The target is a cupin domain-containing protein from the TACK group of archaea; the sequence shown may be one domain of it.

Target sequence: MPVINAKEITGYLVPKPAERELKVVLAPQLGNYDKATILLSLIPPGSSTGLHQHGSDEIMYVVSGEGEAIEIVEGKQTVTKIKPGYVIRTTPGIQHEIKNTGSTTLELFCVFIPPLPTAGAVAEAINKAKEYYSTKRQ

The starting design is a 94-residue minibinder, mostly two long helices joined by a loop.

Starting design: NIKEMKEKVKEAKQQIRDLLKDYIIVMRNALKQIRKVLKKKDKDDPKERRKRLKVLIKSIKKFIKNHKEQFNEQIKKLKKLEKELKKLKKKKKQ

This is the structural model for those sequences.
């Protein structure tokens, strides 16, 4: 039964304008879970995920920090304040953005079902996670 | 070496399939959202309906552009891997 300290995983530092660190914990591309992508998103103060969408259903749990969840549904924006203990679910294809409006890191535990495609920032984060696992198994 | 390259080709093909699946899901949802905006009973505010459609169309255009770039990148990667595999197989026959 593997127990993983997600905070020790080497993350990918996404460059501006959506500066954040992505730590991929579980993914098919890592060979450790084939039903989802599971990652930590660490958003510094004043930054965000950027407004985007993907085909995967996404569930986020706010571990620490505070911010805003922005969703655009049928062309209309909704903004919700978030804090630790909050759960955010974004349905497939819906535009969303998570902003850090606080003074500390906004930490999100994120689950994507089905797993995210290996492209863009996700591909880089998977490569960083692979590097971590290869050196830690010594 | 040929075995390793075959596995890399298989992985690259899977990445392309995953990207296409993601595209299909997003585009299906986009069409569903457009249909809902067109069916809204706010018939007395056509400016609001037009505004919402404009937002949706803008997001769709951006998504298509970004997906096309990612898809082309993955196709290029696959073609490179397939060329290297062919090279290795030809070298082994000699």

The binder lays both helices across a patch of target loops and one strand edge. On helix 1, Gln15, Asp18 and Leu19 meet the target's Pro117 and Thr118. Asp22 hydrogen-bonds to the backbone of the target's Gly55 and touches Pro117, while Ile25 and Val26 cover Gly55 and His54. Asn29 and Gln33 hydrogen-bond to the backbones of the target's Pro92 and Glu74. Near the loop, Lys40 forms a salt bridge with that same Glu74. Helix 2 adds Arg52, Val55 and Leu56 around the target's Glu74 and Gly75, then Ser59 on Gln95, Phe63 on Gln53, and Gln70 and Gln74 near Ala119 and Thr118.

Every structure and every binding effect described here is computed; none has been measured. Each variant is compared with the baseline, the best design so far.

## Variant 1: positions 29, 30 and 69

Q: What happens with N29S, A30N and E69Q together? In the baseline, Asn29 hydrogen-bonds to the backbone of the target's Pro92 and rests on Gly93. Ala30 and Glu69 have no steady target contact.

A: The trio is predicted to be harmless, with no real gain, so the baseline stays. Ser29 keeps both of the old contacts, and Asn30 adds a hydrogen bond to the target's Gln53. Gln69 still touches nothing. Perhaps the new polar contact only repays what Asn30 gives up in leaving water.

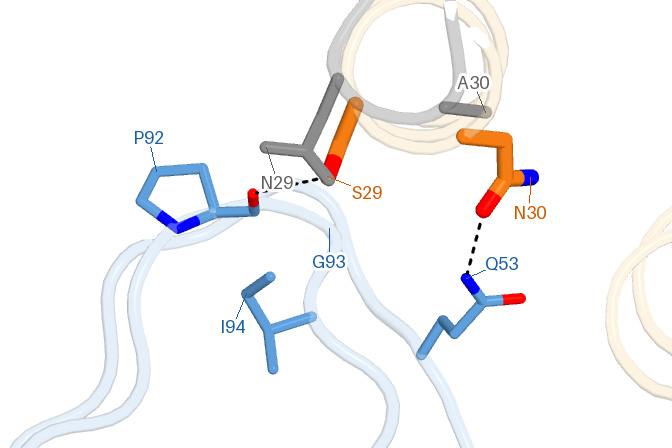
N29S and A30N beside the target's Gln53, Pro92, Gly93 and Ile94, with old side chains gray, new ones orange and target residues blue. Dashes in these pictures mark polar contacts in a single prediction; some don't hold up in repeat predictions, and the text doesn't count them.

## Variant 2: positions 25, 59 and 91

Q: Can the binder take I25V, S59I and K91E? Ile25 lies against the target's Gly55, Ser59 against Gln95, and Lys91 is clear of the target.

A: Computed binding holds level, and the baseline is unchanged. Val25 still covers Gly55. Ile59 keeps Gln95 and reaches the target's Ile72 as well, a greasy pairing that looks attractive yet brings no predicted benefit. The contacts don't say why.

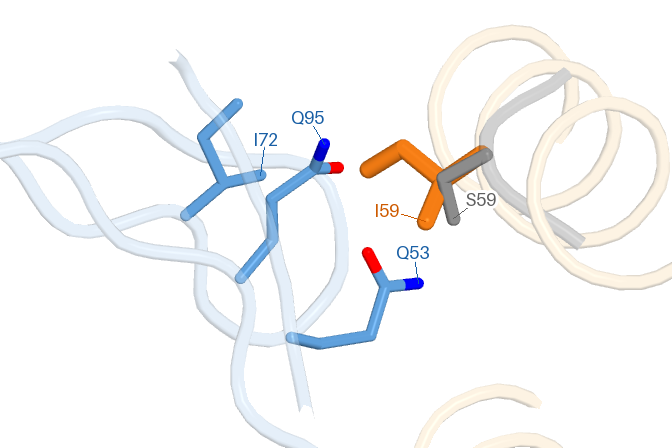
S59I beside the target's Gln53, Ile72 and Gln95.

## Variant 3: positions 19, 22 and 26

Q: What if three neighbours on helix 1 change at once, L19F, D22Y and V26L? Leu19 touches the target's Pro117, Asp22 holds Gly55's backbone and touches Pro117, and Val26 sits on His54.

A: Predicted affinity falls sharply, and the baseline stays. The model no longer places this binder on the target with confidence, so the new contacts can't be read. One plausible reason is bulk: all three new side chains are larger, in a stretch that already lies close to the target. Which one matters most is unknown.

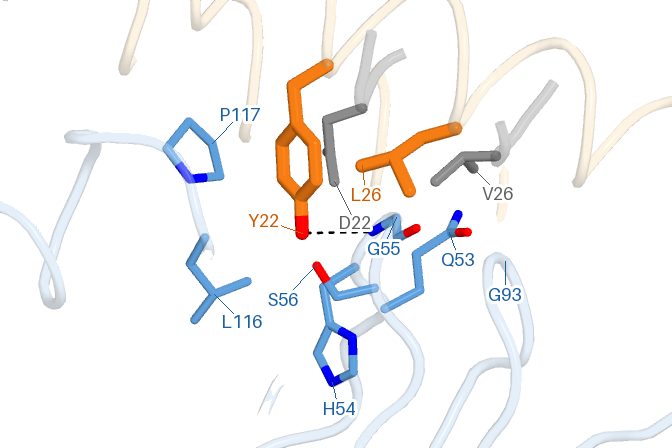
D22Y and V26L beside target residues including His54, Gly55, Gly93 and Pro117.

## Variant 4: positions 22, 55 and 56

Q: Does a longer acid serve at position 22? This variant joins D22E with V55T and L56M. Asp22 has its hydrogen bond to Gly55's backbone and its contact with Pro117; Val55 touches the target's Gly75, and Leu56 touches Glu74 and Gly75.

A: The modelled interface deteriorates, so the baseline is kept. Glu22 retains the old contacts and adds His54, and Met56 matches Leu56. Thr55, however, loses Gly75. Arg52 trades its contact with the target's Glu74 for a hydrogen bond to that residue's backbone. The more polar threonine may suit this spot less well than valine, though the changes were not separated.

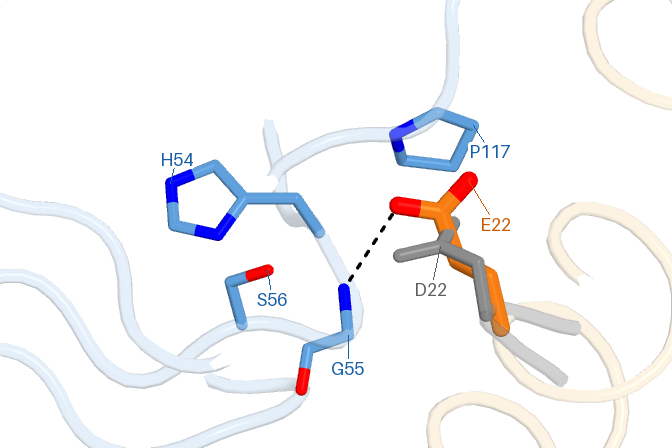
D22E beside the target's His54, Gly55, Ser56 and Pro117.

## Variant 5: positions 19, 59 and 63

Q: How does the site respond to L19Y, S59P and F63M? Leu19 touches the target's Pro117, Ser59 touches Gln95, and Phe63 covers Gln53.

A: The set is predicted to bind about as tightly as the baseline, which remains in place. Tyr19 has only a faint contact with Pro117, while Pro59 and Met63 keep their partners. Val26 also picks up Gln53. Methionine, like phenylalanine, is nonpolar, which may be why the cover over Gln53 survives.

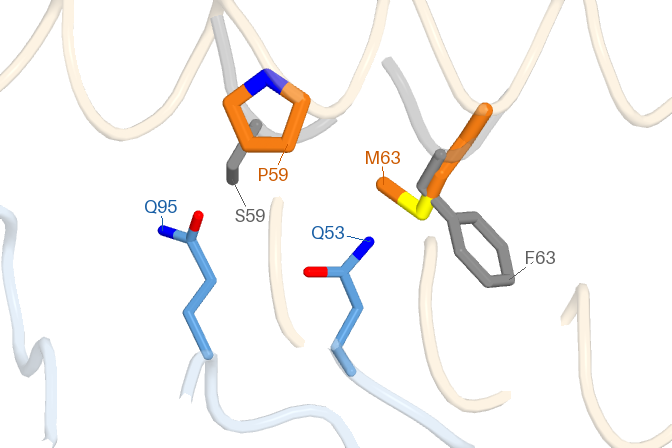
S59P and F63M beside the target's Gln53 and Gln95.

## Variant 6: positions 29 and 74

Q: N29S returns, this time with Q74R. Asn29 holds Pro92's backbone and touches Gly93; the binder's Gln74 hydrogen-bonds to the backbone of the target's Thr118. What does the pair do?

A: It is predicted to be helpful, and both changes carry forward into a new baseline. Ser29 again keeps its contacts. Arg74 nearly lets go of Thr118, while the binder's Lys36 gains a salt bridge with the target's Glu74. That attraction of opposite charges may contribute, but neither change can be given the credit.

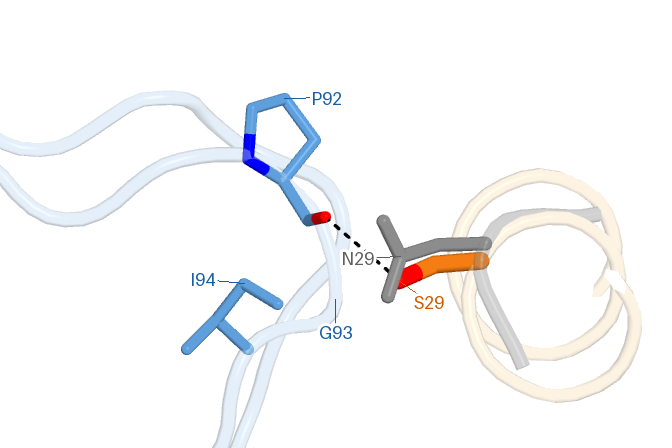
N29S beside the target's Pro92, Gly93 and Ile94.

## Variant 7: positions 33, 52 and 56

Q: What follows from Q33L, R52N and L56T? Gln33 hydrogen-bonds to the backbone of the target's Glu74. Arg52 spans Glu74, Gly75 and Lys76, despite sharing Lys76's positive charge, and Leu56 covers Glu74 and Gly75.

A: Computed binding goes down by a large margin; the baseline stands. Leu33 now touches the target's Ile94 instead, and Asn52 and Thr56 are left with only weak contacts. A new hydrogen bond from Gln70 to Gly120's backbone doesn't make up for this. Leucine's side chain cannot hydrogen-bond, so a polar anchor is lost just as its surroundings thin out.

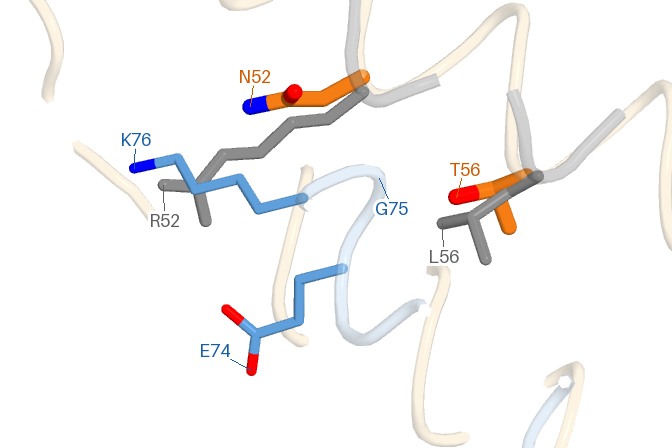
R52N and L56T beside the target's Glu74, Gly75 and Lys76.

## Variant 8: positions 15 and 22

Q: Can position 22 do without a side chain? D22G comes with Q15M. Gln15 touches the target's Thr118, and Asp22 has its usual hydrogen bond to Gly55 and contact with Pro117.

A: The variant is predicted to bind more weakly, and the baseline holds. Met15 still meets Thr118, but Gly22 leaves just a trace of contact with Gly55. Glycine has no side chain to make the lost hydrogen bond, the likelier source of the harm.

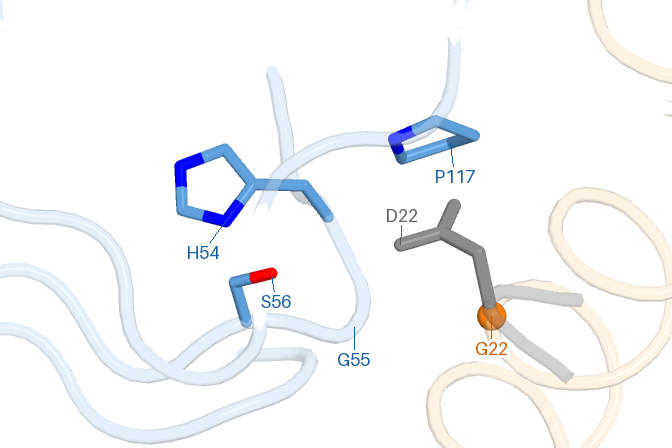
D22G beside the target's His54, Gly55, Ser56 and Pro117.

## Variant 9: positions 15, 70 and 88

Q: What do Q15D, Q70N and L88A do together? Gln15 touches the target's Thr118, Gln70 touches Ala119, and Leu88 has no steady target contact.

A: Predicted affinity rises, and all three changes join the baseline. Asp15 keeps Thr118 and adds a hydrogen bond to it, Asn70 stays on Ala119, and Ala88 remains clear of the target. The new hydrogen bond is a reasonable explanation, but the three changes were never tested apart.

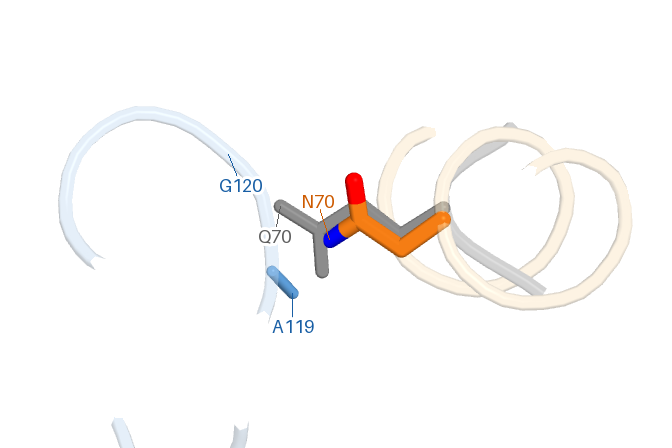
Q70N beside the target's Ala119 and Gly120.

## Variant 10: positions 40 and 62

Q: Is the loop's salt bridge essential? K40D reverses the charge that faces the target's Glu74, and K62A trims a lysine that only grazes Leu51.

A: Surprisingly, the pair is predicted to be harmless; the baseline is not replaced. Asp40 and Ala62 have no steady target contact. Lys36 also pairs with the target's Glu74 in the baseline, which may soften the loss.

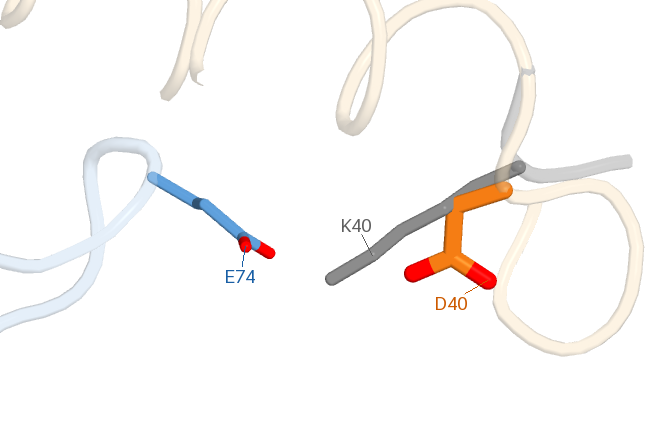
K40D beside the target's Glu74.

## Variant 11: positions 22, 56 and 63

Q: Will an uncharged relative do at position 22? D22N is joined by L56N and F63W. Asp22 holds Gly55 and touches Pro117, Leu56 covers Glu74 and Gly75, and Phe63 covers Gln53.

A: The modelled interface deteriorates, leaving the baseline as it was. Asn22 keeps both contacts, and Trp63 adds a hydrogen bond to Gln53's backbone. Ser59 gains hydrogen bonds to Gln53 and Gln95. Against that, Asn56 makes only slight contact, and Gln33 loses its touch on Glu74. Polar asparagine may be a poor stand-in for leucine at position 56.

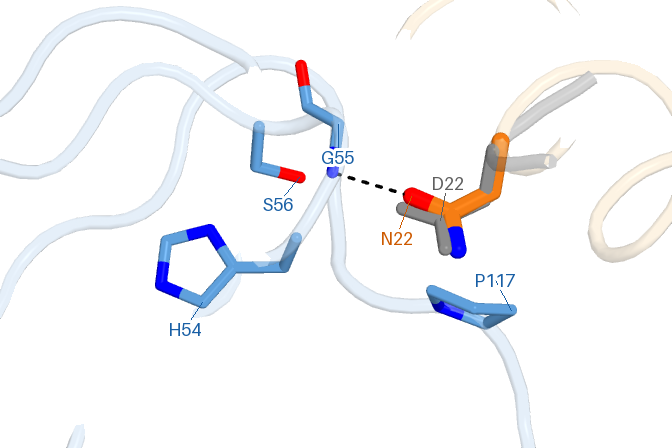
D22N beside the target's His54, Gly55, Ser56 and Pro117.

## Variant 12: positions 19 and 59

Q: L19Y appears again, now with S59M. Leu19 touches the target's Pro117 and Ser59 touches Gln95. Does the pairing hold?

A: No: it is predicted to be strongly harmful, and the baseline remains. Tyr19 meets Pro117 only weakly, and Met59 keeps Gln95. Further along, Asp15 moves its hydrogen bond from Thr118's side chain to its backbone and Asn70 loses Ala119, while Arg74 gains Thr118's backbone. These shifts don't explain so large a drop, especially as L19Y was tolerated earlier in other company.

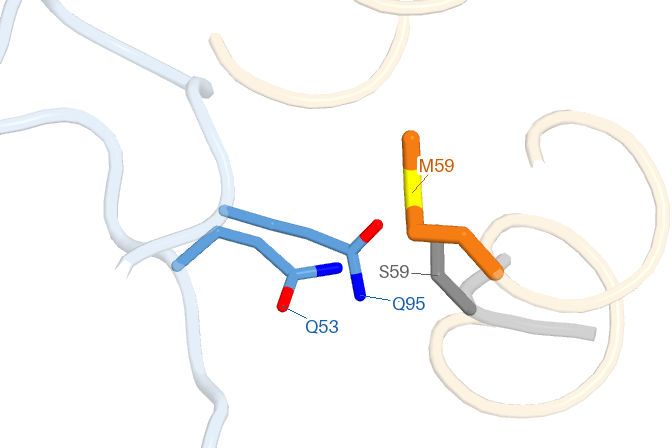
S59M beside the target's Gln53 and Gln95.

## Variant 13: positions 33 and 52

Q: Would milder, still polar replacements work here? Q33H changes the residue that hydrogen-bonds to the backbone of the target's Glu74, and R52K the one that spans Glu74, Gly75 and Lys76.

A: Computed binding goes down, and the baseline is retained. His33 touches Glu74 and Ile94 without the hydrogen bond, and Lys52 keeps only Gly75. Ser59 gains hydrogen bonds to Gln53 and Gln95. Losing polar and charged contacts around Glu74 probably outweighs that gain.

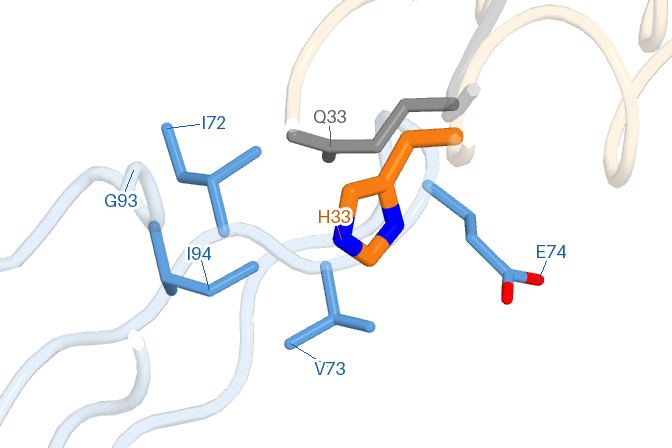
Q33H beside target residues including Glu74, Gly93 and Ile94.

## Variant 14: positions 15 and 63

Q: What if D15T replaces the acid that hydrogen-bonds to the target's Thr118, while F63H replaces the ring over Gln53?

A: The two are predicted to be harmful together, so neither is kept. Thr15 still touches Thr118 but has lost the hydrogen bond, and His63 scarcely meets Gln53, although Ser59 now hydrogen-bonds to it. Histidine is more polar than phenylalanine and may cover this spot less well.

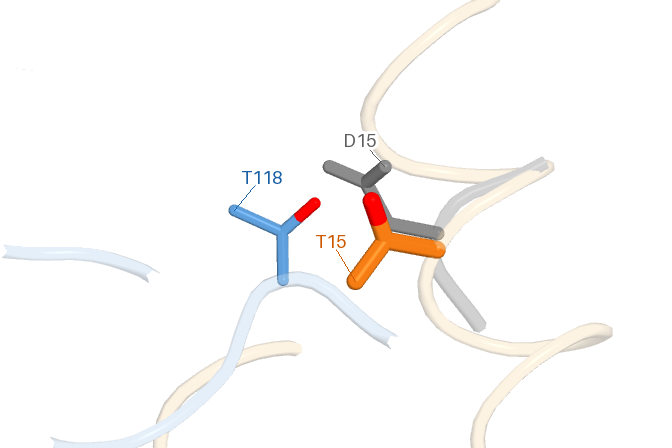
D15T beside the target's Thr118.

## Variant 15: positions 18, 22 and 63

Q: Does more greasy surface help? D18W and D22L replace two acids that touch the target's Pro117, one of which also holds Gly55, and F63Y alters the ring on Gln53.

A: Predicted affinity falls steeply, and the baseline stays. Trp18 spreads over the target's Pro28, Gln29 and Pro117, Leu22 covers Gly55 and Pro117, and Tyr63 keeps Gln53. Val26 adds Gly93, and Arg74 adds Thr118's backbone. Contact has grown, yet Leu22 cannot make the hydrogen bond to Gly55, which may be part of the cost.

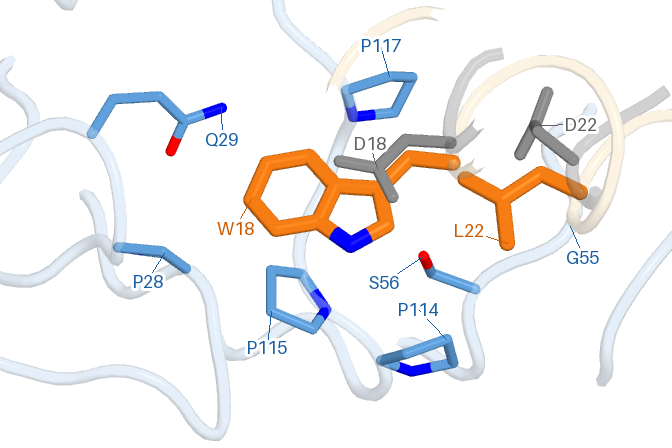
D18W and D22L beside target residues including Pro28, Gln29, Gly55 and Pro117.

## Variant 16: positions 22 and 70

Q: Can a small hydroxyl replace the acid? D22S changes the residue on Gly55 and Pro117, and N70T the one on Ala119.

A: The variant is predicted to bind more weakly than the baseline, which is kept. Ser22 holds Gly55's backbone but loses Pro117, and Thr70 only skims Ala119. Asp15 also loses some contact with Thr118. New hydrogen bonds from Ser59 and Arg74 don't offset this. Serine's smaller size may explain the missing Pro117 contact.

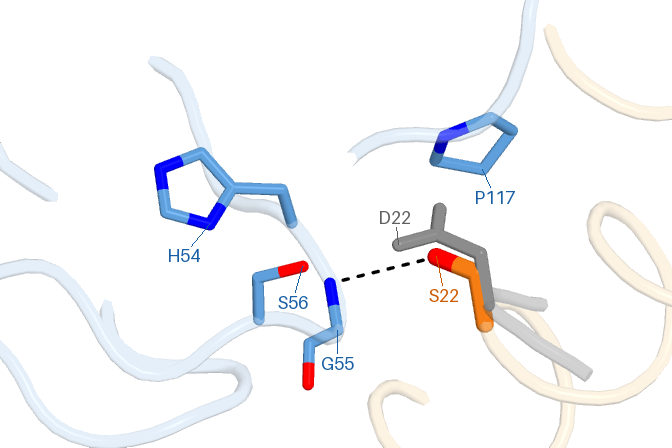
D22S beside the target's His54, Gly55, Ser56 and Pro117.

## What this target wants

The best design overall is the baseline set by variant 9. It carries N29S, Q74R, Q15D, Q70N and L88A, and is predicted to bind more tightly than the start.

Final design: NIKEMKEKVKEAKQDIRDLLKDYIIVMRSALKQIRKVLKKKDKDDPKERRKRLKVLIKSIKKFIKNHKENFNERIKKLKKLEKELKKAKKKKKQ

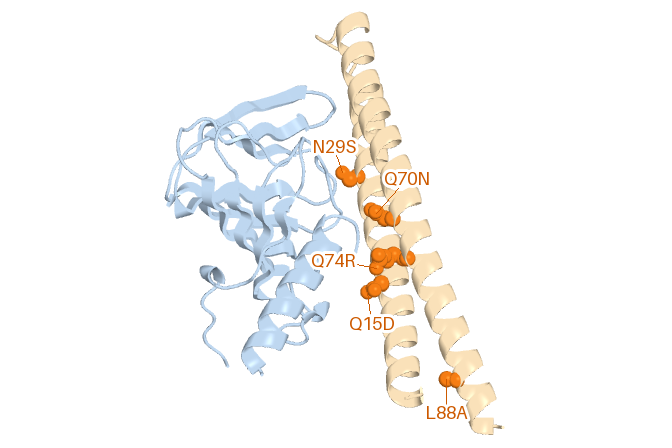
The whole final complex, with the target pale blue, the binder pale orange and the side chains that differ from the start as orange spheres.

The predictions favor keeping aspartate at position 22, against the target's Gly55 and Pro117. Every variant that replaced it fared worse, even when the hydrogen bond survived, though other changes always came along. At position 15, aspartate on Thr118 belongs to a helpful set, while methionine and threonine appear in harmful ones. Serine at 29 keeps its hydrogen bond to Pro92's backbone.

Around the target's Glu74 and Gly75, the predictions favor glutamine at 33, arginine at 52 and leucine at 56. Their replacements appear only in weaker variants, often together, so the blame is shared. Lys40 looks dispensable despite its salt bridge.

Over Gln53, position 63 seems to want a nonpolar side chain: phenylalanine serves and methionine is tolerated, while histidine, tryptophan and tyrosine appear only in weaker sets. Position 59 accepts isoleucine or proline, but methionine there calls for caution.

What to avoid, on these predictions, is giving up the polar anchors at 22 and 33 for greasy side chains, or crowding helix 1 with bulk. More contact did not reliably mean stronger predicted binding.